# Side-chain substitutions in a minibinder for a streptococcal oxidoreductase

The target is an NAD-dependent oxidoreductase from Streptococcus thermophilus, possibly just one domain of it.

Target sequence: MKLALLGTGMIVTEVLPVLTTIEDIELKAIMSTPQSLDKAETLAKQYGLTQATSDYEAILSNPDVDTIYVGTPNHTHYDYAKQALLAGKHVICERPFTLHLEEFEELIKLA

The site spans the target's strand from His90 to Cys93, the following loop, and helices bearing Glu14, Val18, Phe104 and Ile108.

Starting minibinder, 87 residues: MKHLVVLALSPSKYPFSAAIVPDRPIEEIDEVDVILFYKDEDGKPQAEEVYFSKEEVLKLLEEKGNPAIIETEDGDRFAAFILELEN

The predicted pose of the binder on its target:
């Protein structure tokens, strides 16, 4: 699982050290807002990620990323998940989660 | 406070998975669920809820450490772990 993380908040910073210990996971990239890019770059250096960016399209177009971990604020979850699914990426979405089967069916029809 | 997390590790089968980290501390729950969204062999969208007993997960974490890997008979893999979150 070649993982990119979205966000630089507490959930992402607490999850990262655990994810490094999971053999199934290859940590590849991290995304932030432009305002938090310094933090994203610091985390990328700390955990050996090859990409830190504020450009979601750079993550979505990266063939070395197959999975998107959505660790951003709640109101952003649906839009980030939608774009990842439309780009053919797998999505792991953290709390709170509101996507339902009907929404997933609609997204898959568009892809 | 401690929170119990379960993540799906089988991305090729599950294009979307939701790990619910409950807003409630671990002492306020009995189980954790993961919602798996996938396409079946006919290409039709499906959703499945997978439940993990807190008691069973905690036993695995005690025996195998943090995180613990859960593998089902179907070969699906999950990572279970405890996060210490500040209030």

All structures and binding changes here are computed predictions, not measurements. Each variant is built from and compared with the template, the best design so far. Substituted residues belong to the binder, and their contact partners to the target.

## Pro15Thr + Pro45Asn + Leu83Phe

Problem: Pro15 makes a backbone hydrogen bond with the target's Val91, Pro45 rests against Phe104, Glu105 and Ile108, and Leu83 meets Glu14 and Val15. How does replacing them fare?

Solution: The variant is a poorer predicted binder. Thr15 bonds to His90 instead, Asn45 only grazes the helix, and Phe83 keeps the same partners. Lost strand pairing and helix packing may both contribute.

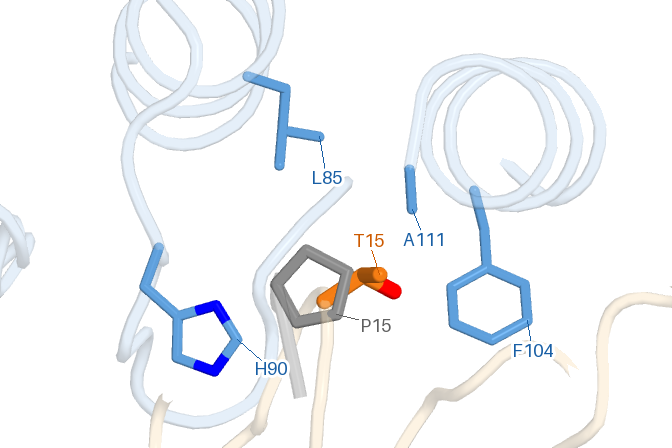
Pro15Thr near target His90 and Ala111, with the old side chain gray, the new one orange and target residues blue. Each close-up shows one of several predicted models, with close polar atoms joined by dashes; the text goes by what most predictions agree on, which may be fewer bonds.

## Ala18Val + Asp23Arg + Gln46Tyr

Problem: Ala18 contacts the target's Phe97, while Asp23 brushes Arg95 and Gln46 brushes Leu101 and Phe104. What do these strand substitutions do?

Solution: The combination is computed to be favorable and becomes the template. Val18 nestles among the target's Leu85, Val91, Phe104 and Ile108. Arg23 reaches Ile11 and forms a salt bridge with Glu94, while Tyr46 has no lasting partner. Hydrophobic burial and charge pairing are plausible, unseparated causes.

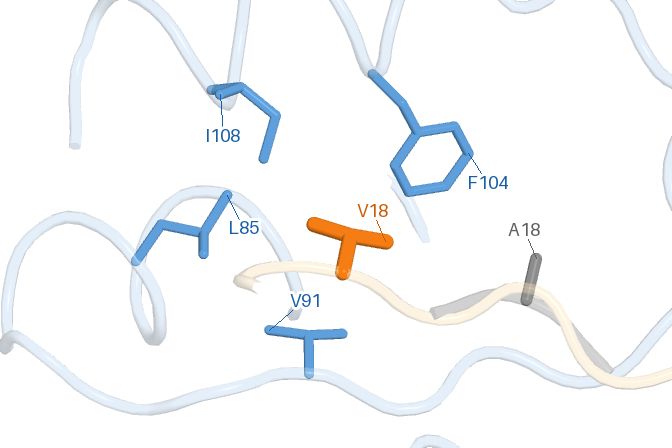
Ala18Val with target Leu85, Val91, Phe104 and Ile108, the old binder overlaid on the new pose.

## Phe81Gln

Problem: Phe81 lies against the target's helical Val15 and Val18. What happens with a polar amide here?

Solution: Predicted binding is far poorer, and no reliable bound arrangement emerges. Glutamine probably cannot replace the ring's hydrophobic cover over these valines.

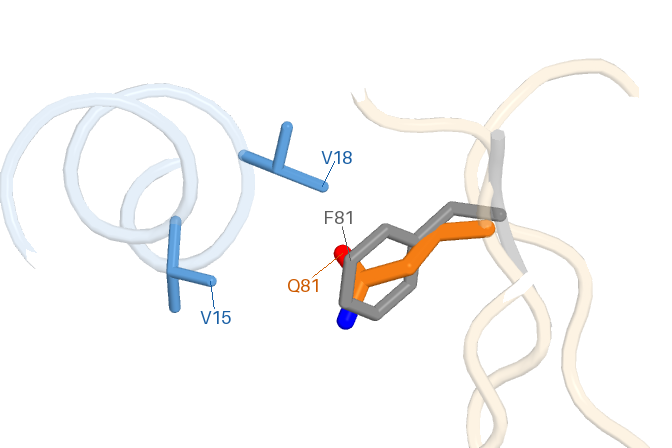
Phe81Gln beside target Val15 and Val18.

## Val18Phe + Phe37Lys

Problem: The binder's Val18 sits in its hydrophobic cluster, and Phe37 covers the target's Leu101, Phe104, Glu105 and Ile108. What if one grows and the other gains a charge?

Solution: The pair is computed to be unfavorable. Phe18 retains only Leu85 and Val91, and Lys37 shifts to hydrogen-bond with the backbone of Ile108 and Ala111. Both leave Phe104, suggesting poorer nonpolar packing.

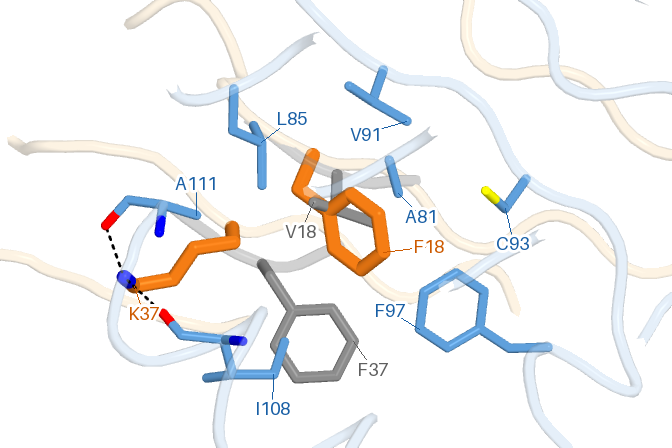
Val18Phe and Phe37Lys near target Leu85, Val91, Ile108 and Ala111.

## Asp33Pro

Problem: Asp33, in a strand, forms a salt bridge with the target's Arg95. How does proline compare?

Solution: It gives a poorer predicted binder. Pro33 has no stable contact, and the binder's Ile20 also leaves Arg95. The missing charge may matter, as may proline's inability to donate a backbone hydrogen bond.

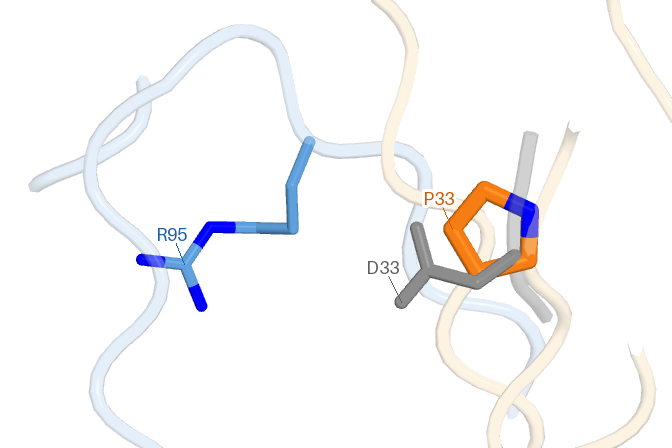
Asp33Pro beside target Arg95.

## Leu7Gly + Ala8Met + Ala19Ile

Problem: Leu7 and Ala8 lightly touch target residues including Ile92, while Ala19 pairs its backbone with Val91 and Cys93. What does resizing them do?

Solution: The result is computed to be strongly unfavorable. Gly7 loses contact, Met8 skims Met1, and Ile19 keeps the pairing while adding contact with Ile92. Glycine may destabilize its strand, or the larger residues may crowd the fit.

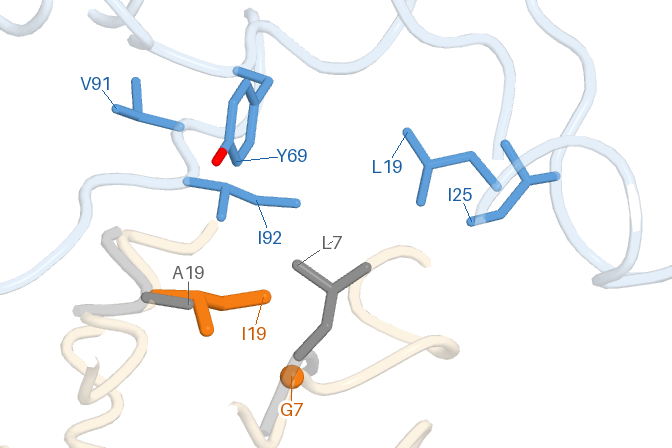
Ala19Ile and Leu7Gly near target Tyr69, Val91 and Ile92.

## Ala79Ser + Leu83Lys

Problem: Ala79 contacts the target's Ile22, and Leu83 contacts Glu14. How do a hydroxyl and a positive charge fare on this strand?

Solution: This is a much poorer predicted binder, with no dependable placement. Although lysine could in principle pair with Glu14, this face seems to prefer nonpolar side chains.

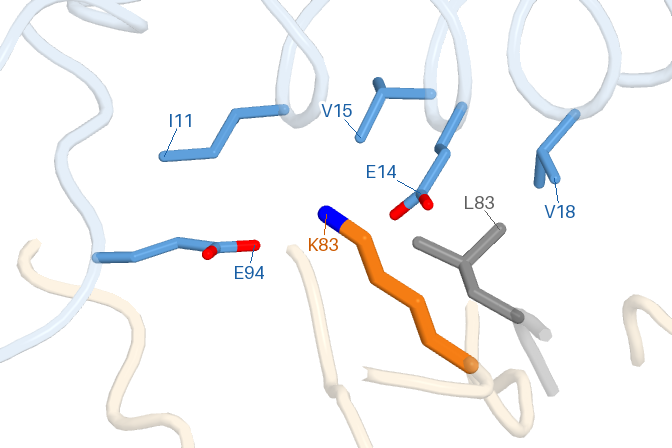
Leu83Lys near target Ile11, Glu14 and Val15.

## Val18Ile + Phe37Arg + Ala79Met

Problem: The binder's Val18 and Phe37 share the target's Phe104 and Ile108, and Ala79 meets Ile22. What follows from these longer side chains?

Solution: Computed binding is far poorer, and the complex is too uncertain to assign contacts. Arginine against a hydrophobic helix face is one suspect, and crowding is another.

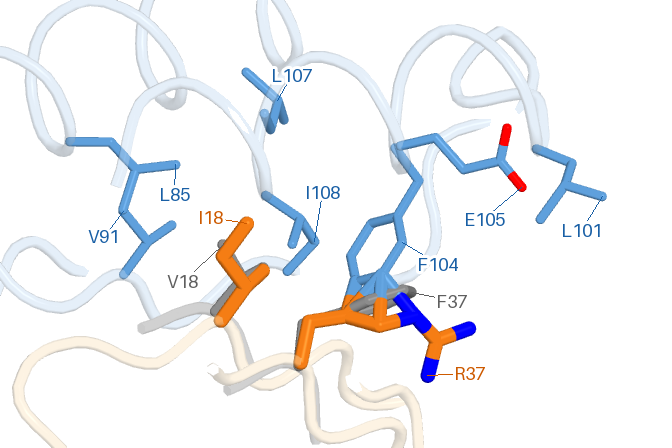
Val18Ile and Phe37Arg near target Val91, Leu101, Phe104 and Ile108.

## Arg23Glu

Problem: Arg23 touches the target's Ile11 and pairs with Glu94. What does reversing its charge do?

Solution: Reversal is computed to be unfavorable. Glu23 stays close to Glu94, so repulsion likely replaces attraction. This isolated substitution supports a positive charge here.

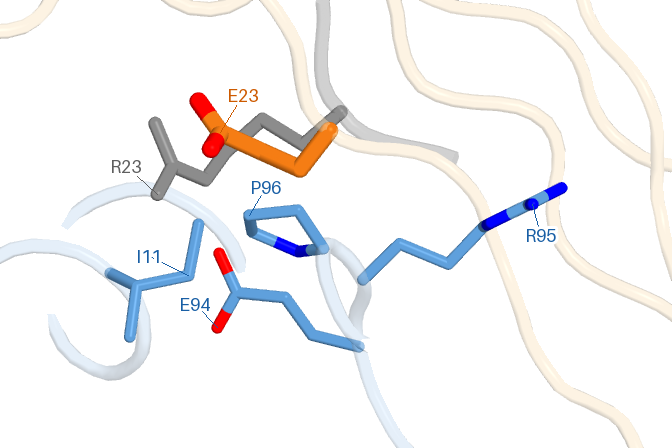
Arg23Glu with target Ile11 and Glu94.

## Phe16His + Ile20Pro

Problem: Phe16, in a loop, grazes the target's His90, and Ile20 lies against Arg95, Phe97 and Phe104. How do histidine and proline compare?

Solution: They make a poorer predicted binder. His16 has only glancing contacts, Pro20 keeps just Phe97, and the binder's Val21 loses its backbone pairing with Arg95. Proline may distort the strand.

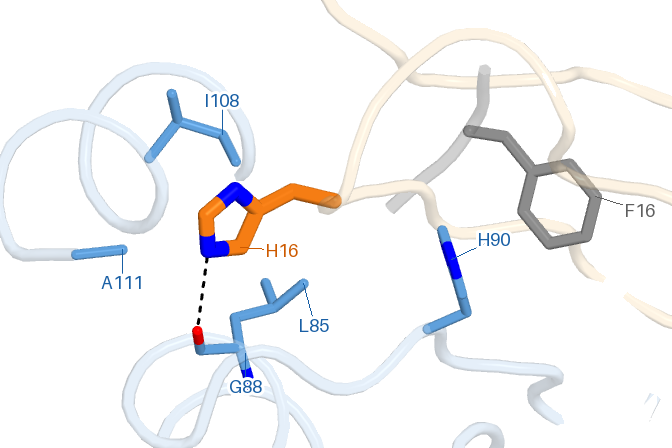
Phe16His near target Leu85, Gly88 and His90, the old binder overlaid on the new pose.

## Phe16Asp + Asp33Glu

Problem: Phe16 has only faint contact with the target's His90, and Asp33 pairs with Arg95. What do aspartate and glutamate bring?

Solution: Together they are computed to be favorable, giving a new template. Asp16 meets Gly88, and the binder's Val18 trades Ile108 for Leu99. Glu33 merely brushes Arg95, so that salt bridge appears dispensable. Aspartate may suit the loop better than an underused aromatic ring, but neither substitution is isolated.

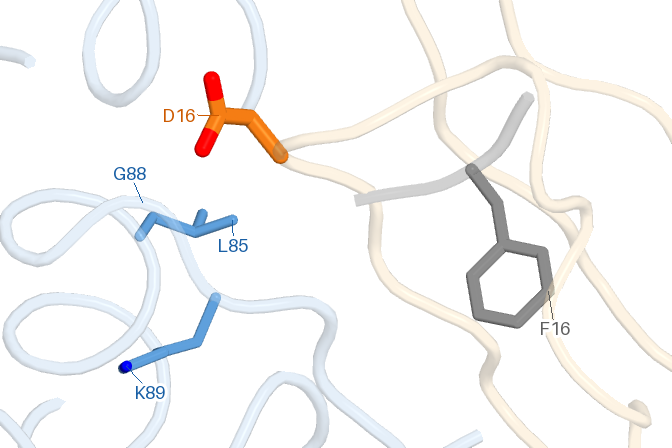
Phe16Asp near target Gly88 and Lys89, the old binder overlaid on the new pose.

## Lys39Arg

Problem: Lys39 leans against the target's Ile108. Does the type of positive side chain matter?

Solution: The substitution is computed to be about neutral, and the template stays. Arg39 also contacts Ile108, probably because either residue offers a nonpolar stem.

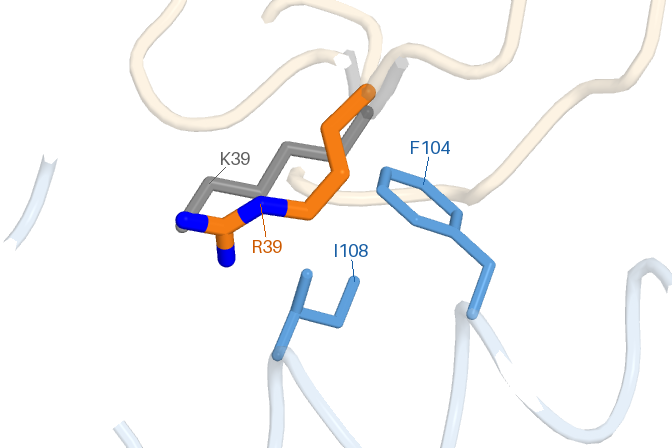
Lys39Arg near target Phe104 and Ile108.

## Ala19Gly + Pro45Arg

Problem: Ala19 pairs with the target's Val91 and Cys93, and Pro45 contacts Leu101, Phe104 and Glu105. What happens with glycine and arginine?

Solution: A much poorer predicted binder results. Gly19 keeps the pairing, but Arg45 moves toward Ile108, Lys109 and Ala111, bonding to their backbone. These bonds apparently cannot offset lost proline packing or a more flexible strand.

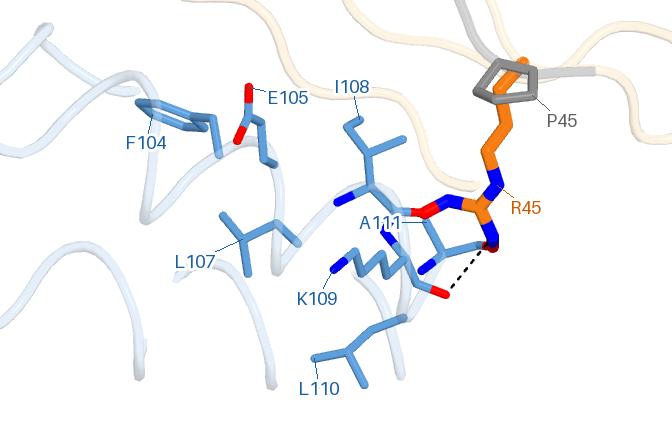
Pro45Arg near target Phe104, Ile108, Lys109 and Ala111.

## Ser10Ala + Tyr14Leu

Problem: In a binder loop, Ser10 has no persistent target contact and Tyr14 skims His90. What does removing their polar groups do?

Solution: It is computed to be strongly unfavorable. Ala10 remains uninvolved and Leu14 still skims His90, so their own contacts do not explain this. Elsewhere, the binder's Ile20 loses Phe97, perhaps through a change in loop shape.

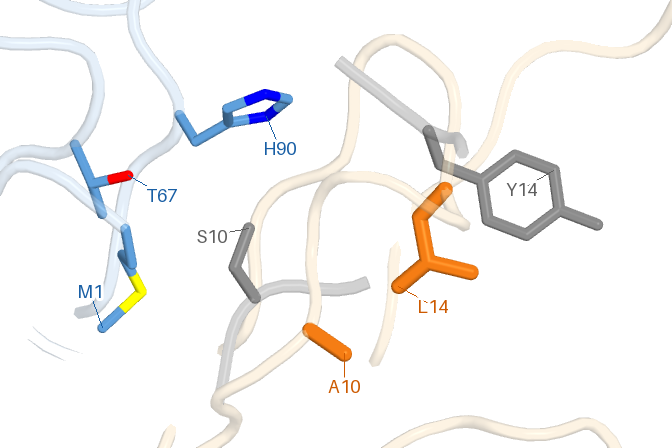
Ser10Ala and Tyr14Leu near target Met1, Thr67 and His90.

## Ser10Asn + Ala19Leu

Problem: Ser10 lacks a target partner, and Ala19 bonds to Val91 and Cys93 through its backbone. How do larger residues fare?

Solution: The variant is a poorer predicted binder. Asn10 finds no partner either. Leu19 keeps the pairing and reaches Ile92, but the binder's Ile20 loses Arg95 and Thr98, suggesting a shifted strand.

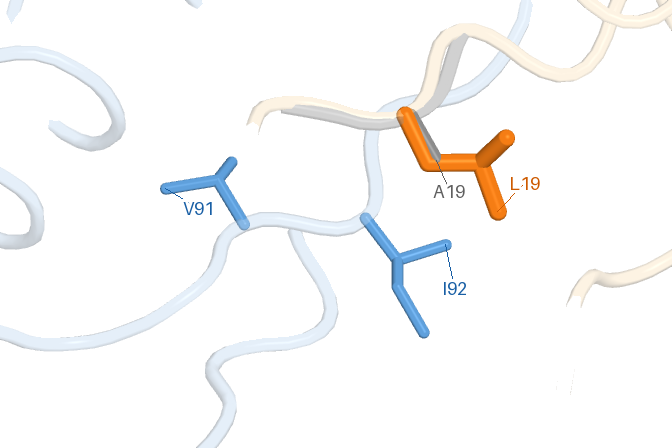
Ala19Leu beside target Val91 and Ile92.

## Ala19Leu + Leu36Gln + Tyr38Phe

Problem: Ala19 pairs with the target's strand, Leu36 has no regular contact, and Tyr38 grazes Phe104. What does this combination do?

Solution: It is computed to be highly unfavorable. Leu19 loses the backbone bonds to Val91 and Cys93, while Gln36 and Phe38 add no contacts. Since Leu19 keeps those bonds in the previous variant, its companions may be disturbing the binder's fold.

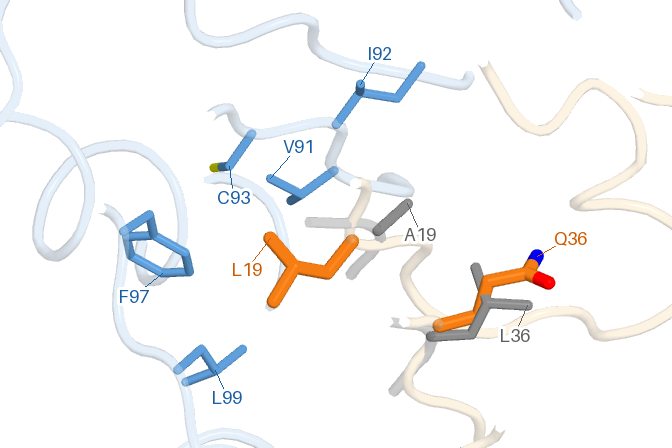
Ala19Leu and Leu36Gln near target Val91, Cys93 and Phe97.

## Ile20Met + Pro67Gly

Problem: Ile20 contacts the target's Arg95, Phe97 and Thr98, and the loop residue Pro67 covers the target's Val18 and Ile22. What does added flexibility do?

Solution: The variant is a far poorer predicted binder. Met20 exchanges Arg95 for Leu99, and Gly67 hardly reaches the helix. Losing proline's nonpolar ring and rigidity is a plausible cost, though methionine may contribute.

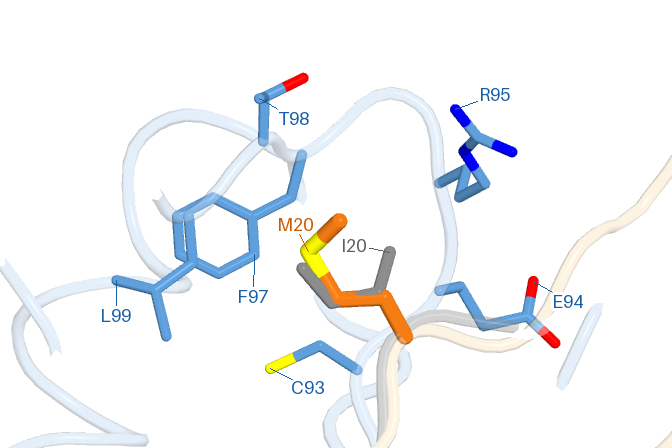
Ile20Met near target Arg95, Phe97, Thr98 and Leu99.

## Pro22Tyr

Problem: Pro22 only brushes the target's Arg95. How does tyrosine compare?

Solution: It yields a better predicted binder and becomes the template. Tyr22 also only brushes Arg95, so its contacts do not explain the gain. The binder's Val21 now nestles against Cys93, giving up Ile92 and its backbone pairing with Arg95. Removing proline may let this segment settle differently.

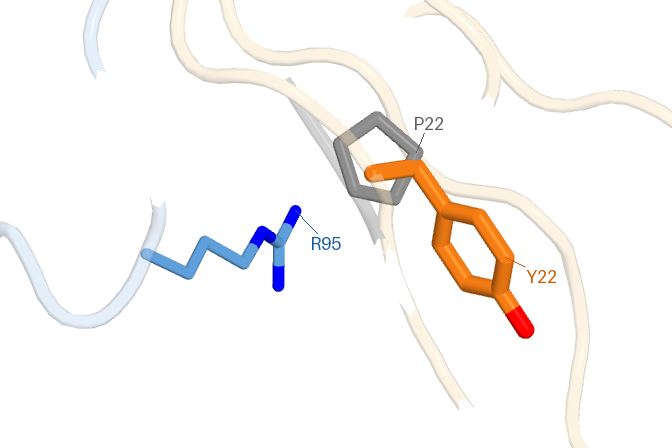
Pro22Tyr beside target Arg95.

## Ser17Phe + Val18Ile

Problem: Ser17 hydrogen-bonds with the target's His90 and Val91, and the binder's Val18 contacts Leu85, Val91, Leu99 and Phe104. What does more hydrophobic bulk do?

Solution: The pair is computed to be strongly unfavorable. Phe17 keeps the Val91 backbone bond but only leans against His90, and Ile18 loses Leu99. Both lost hydrogen bonding and a poorer pocket fit could be responsible.

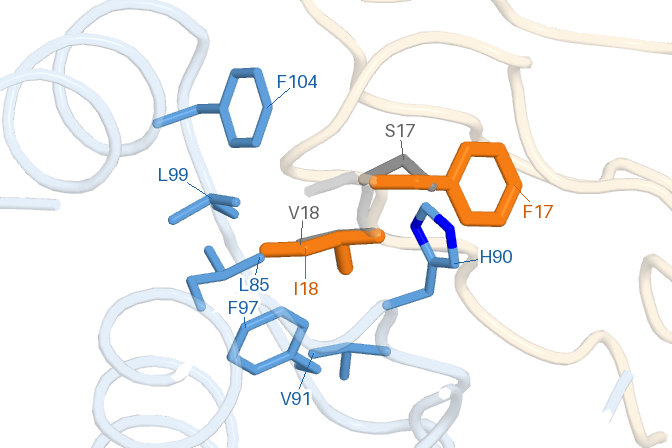
Val18Ile and Ser17Phe near target His90, Val91, Leu99 and Phe104.

## What this target wants from a binder

The best design carries Phe16Asp + Ala18Val + Pro22Tyr + Asp23Arg + Asp33Glu + Gln46Tyr. It is a far better predicted binder than the start, with a confidently modelled interface.

Final sequence: MKHLVVLALSPSKYPDSVAIVYRRPIEEIDEVEVILFYKDEDGKPYAEEVYFSKEEVLKLLEEKGNPAIIETEDGDRFAAFILELEN

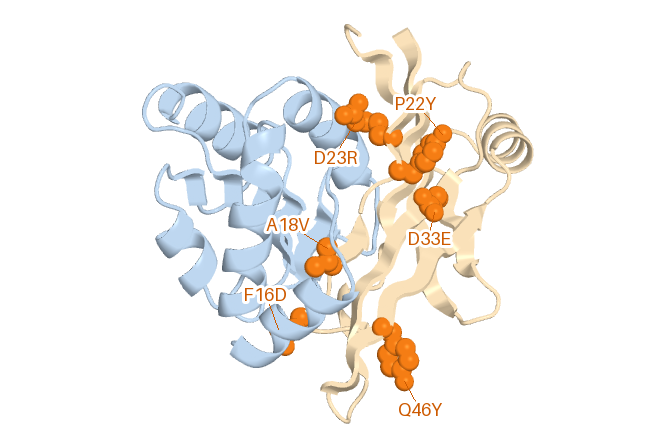
The final complex, with the target pale blue, the binder pale orange and side chains differing from the start as orange spheres.

The predictions favor a binder strand whose Ser17, Ala19 and Val21 pair with the backbone of the target's Val91 and Cys93. Along this stretch they favor a small hydrogen-bonding residue at 17, compact valine at 18, alanine at 19, isoleucine at 20 against the target's Phe97, tyrosine over proline at 22, and a positive charge at 23 facing the target's Glu94.

On the flanks, they favor nonpolar cover. The binder's Phe37 and Pro45 meet the target's Leu101 and Phe104, while its Pro67, Phe81 and Leu83 line the helix bearing Val15 and Val18. Binder position 39 accepts lysine or arginine.

The predictions argue against glutamine at 81, glutamate at 23 and proline at 33. Less certainly, because the substitutions come in groups, they disfavor positive charges at 37, 45 and 83, anything larger than valine at 18, resizing Ala19, and altering the loop around Ser10 and Tyr14.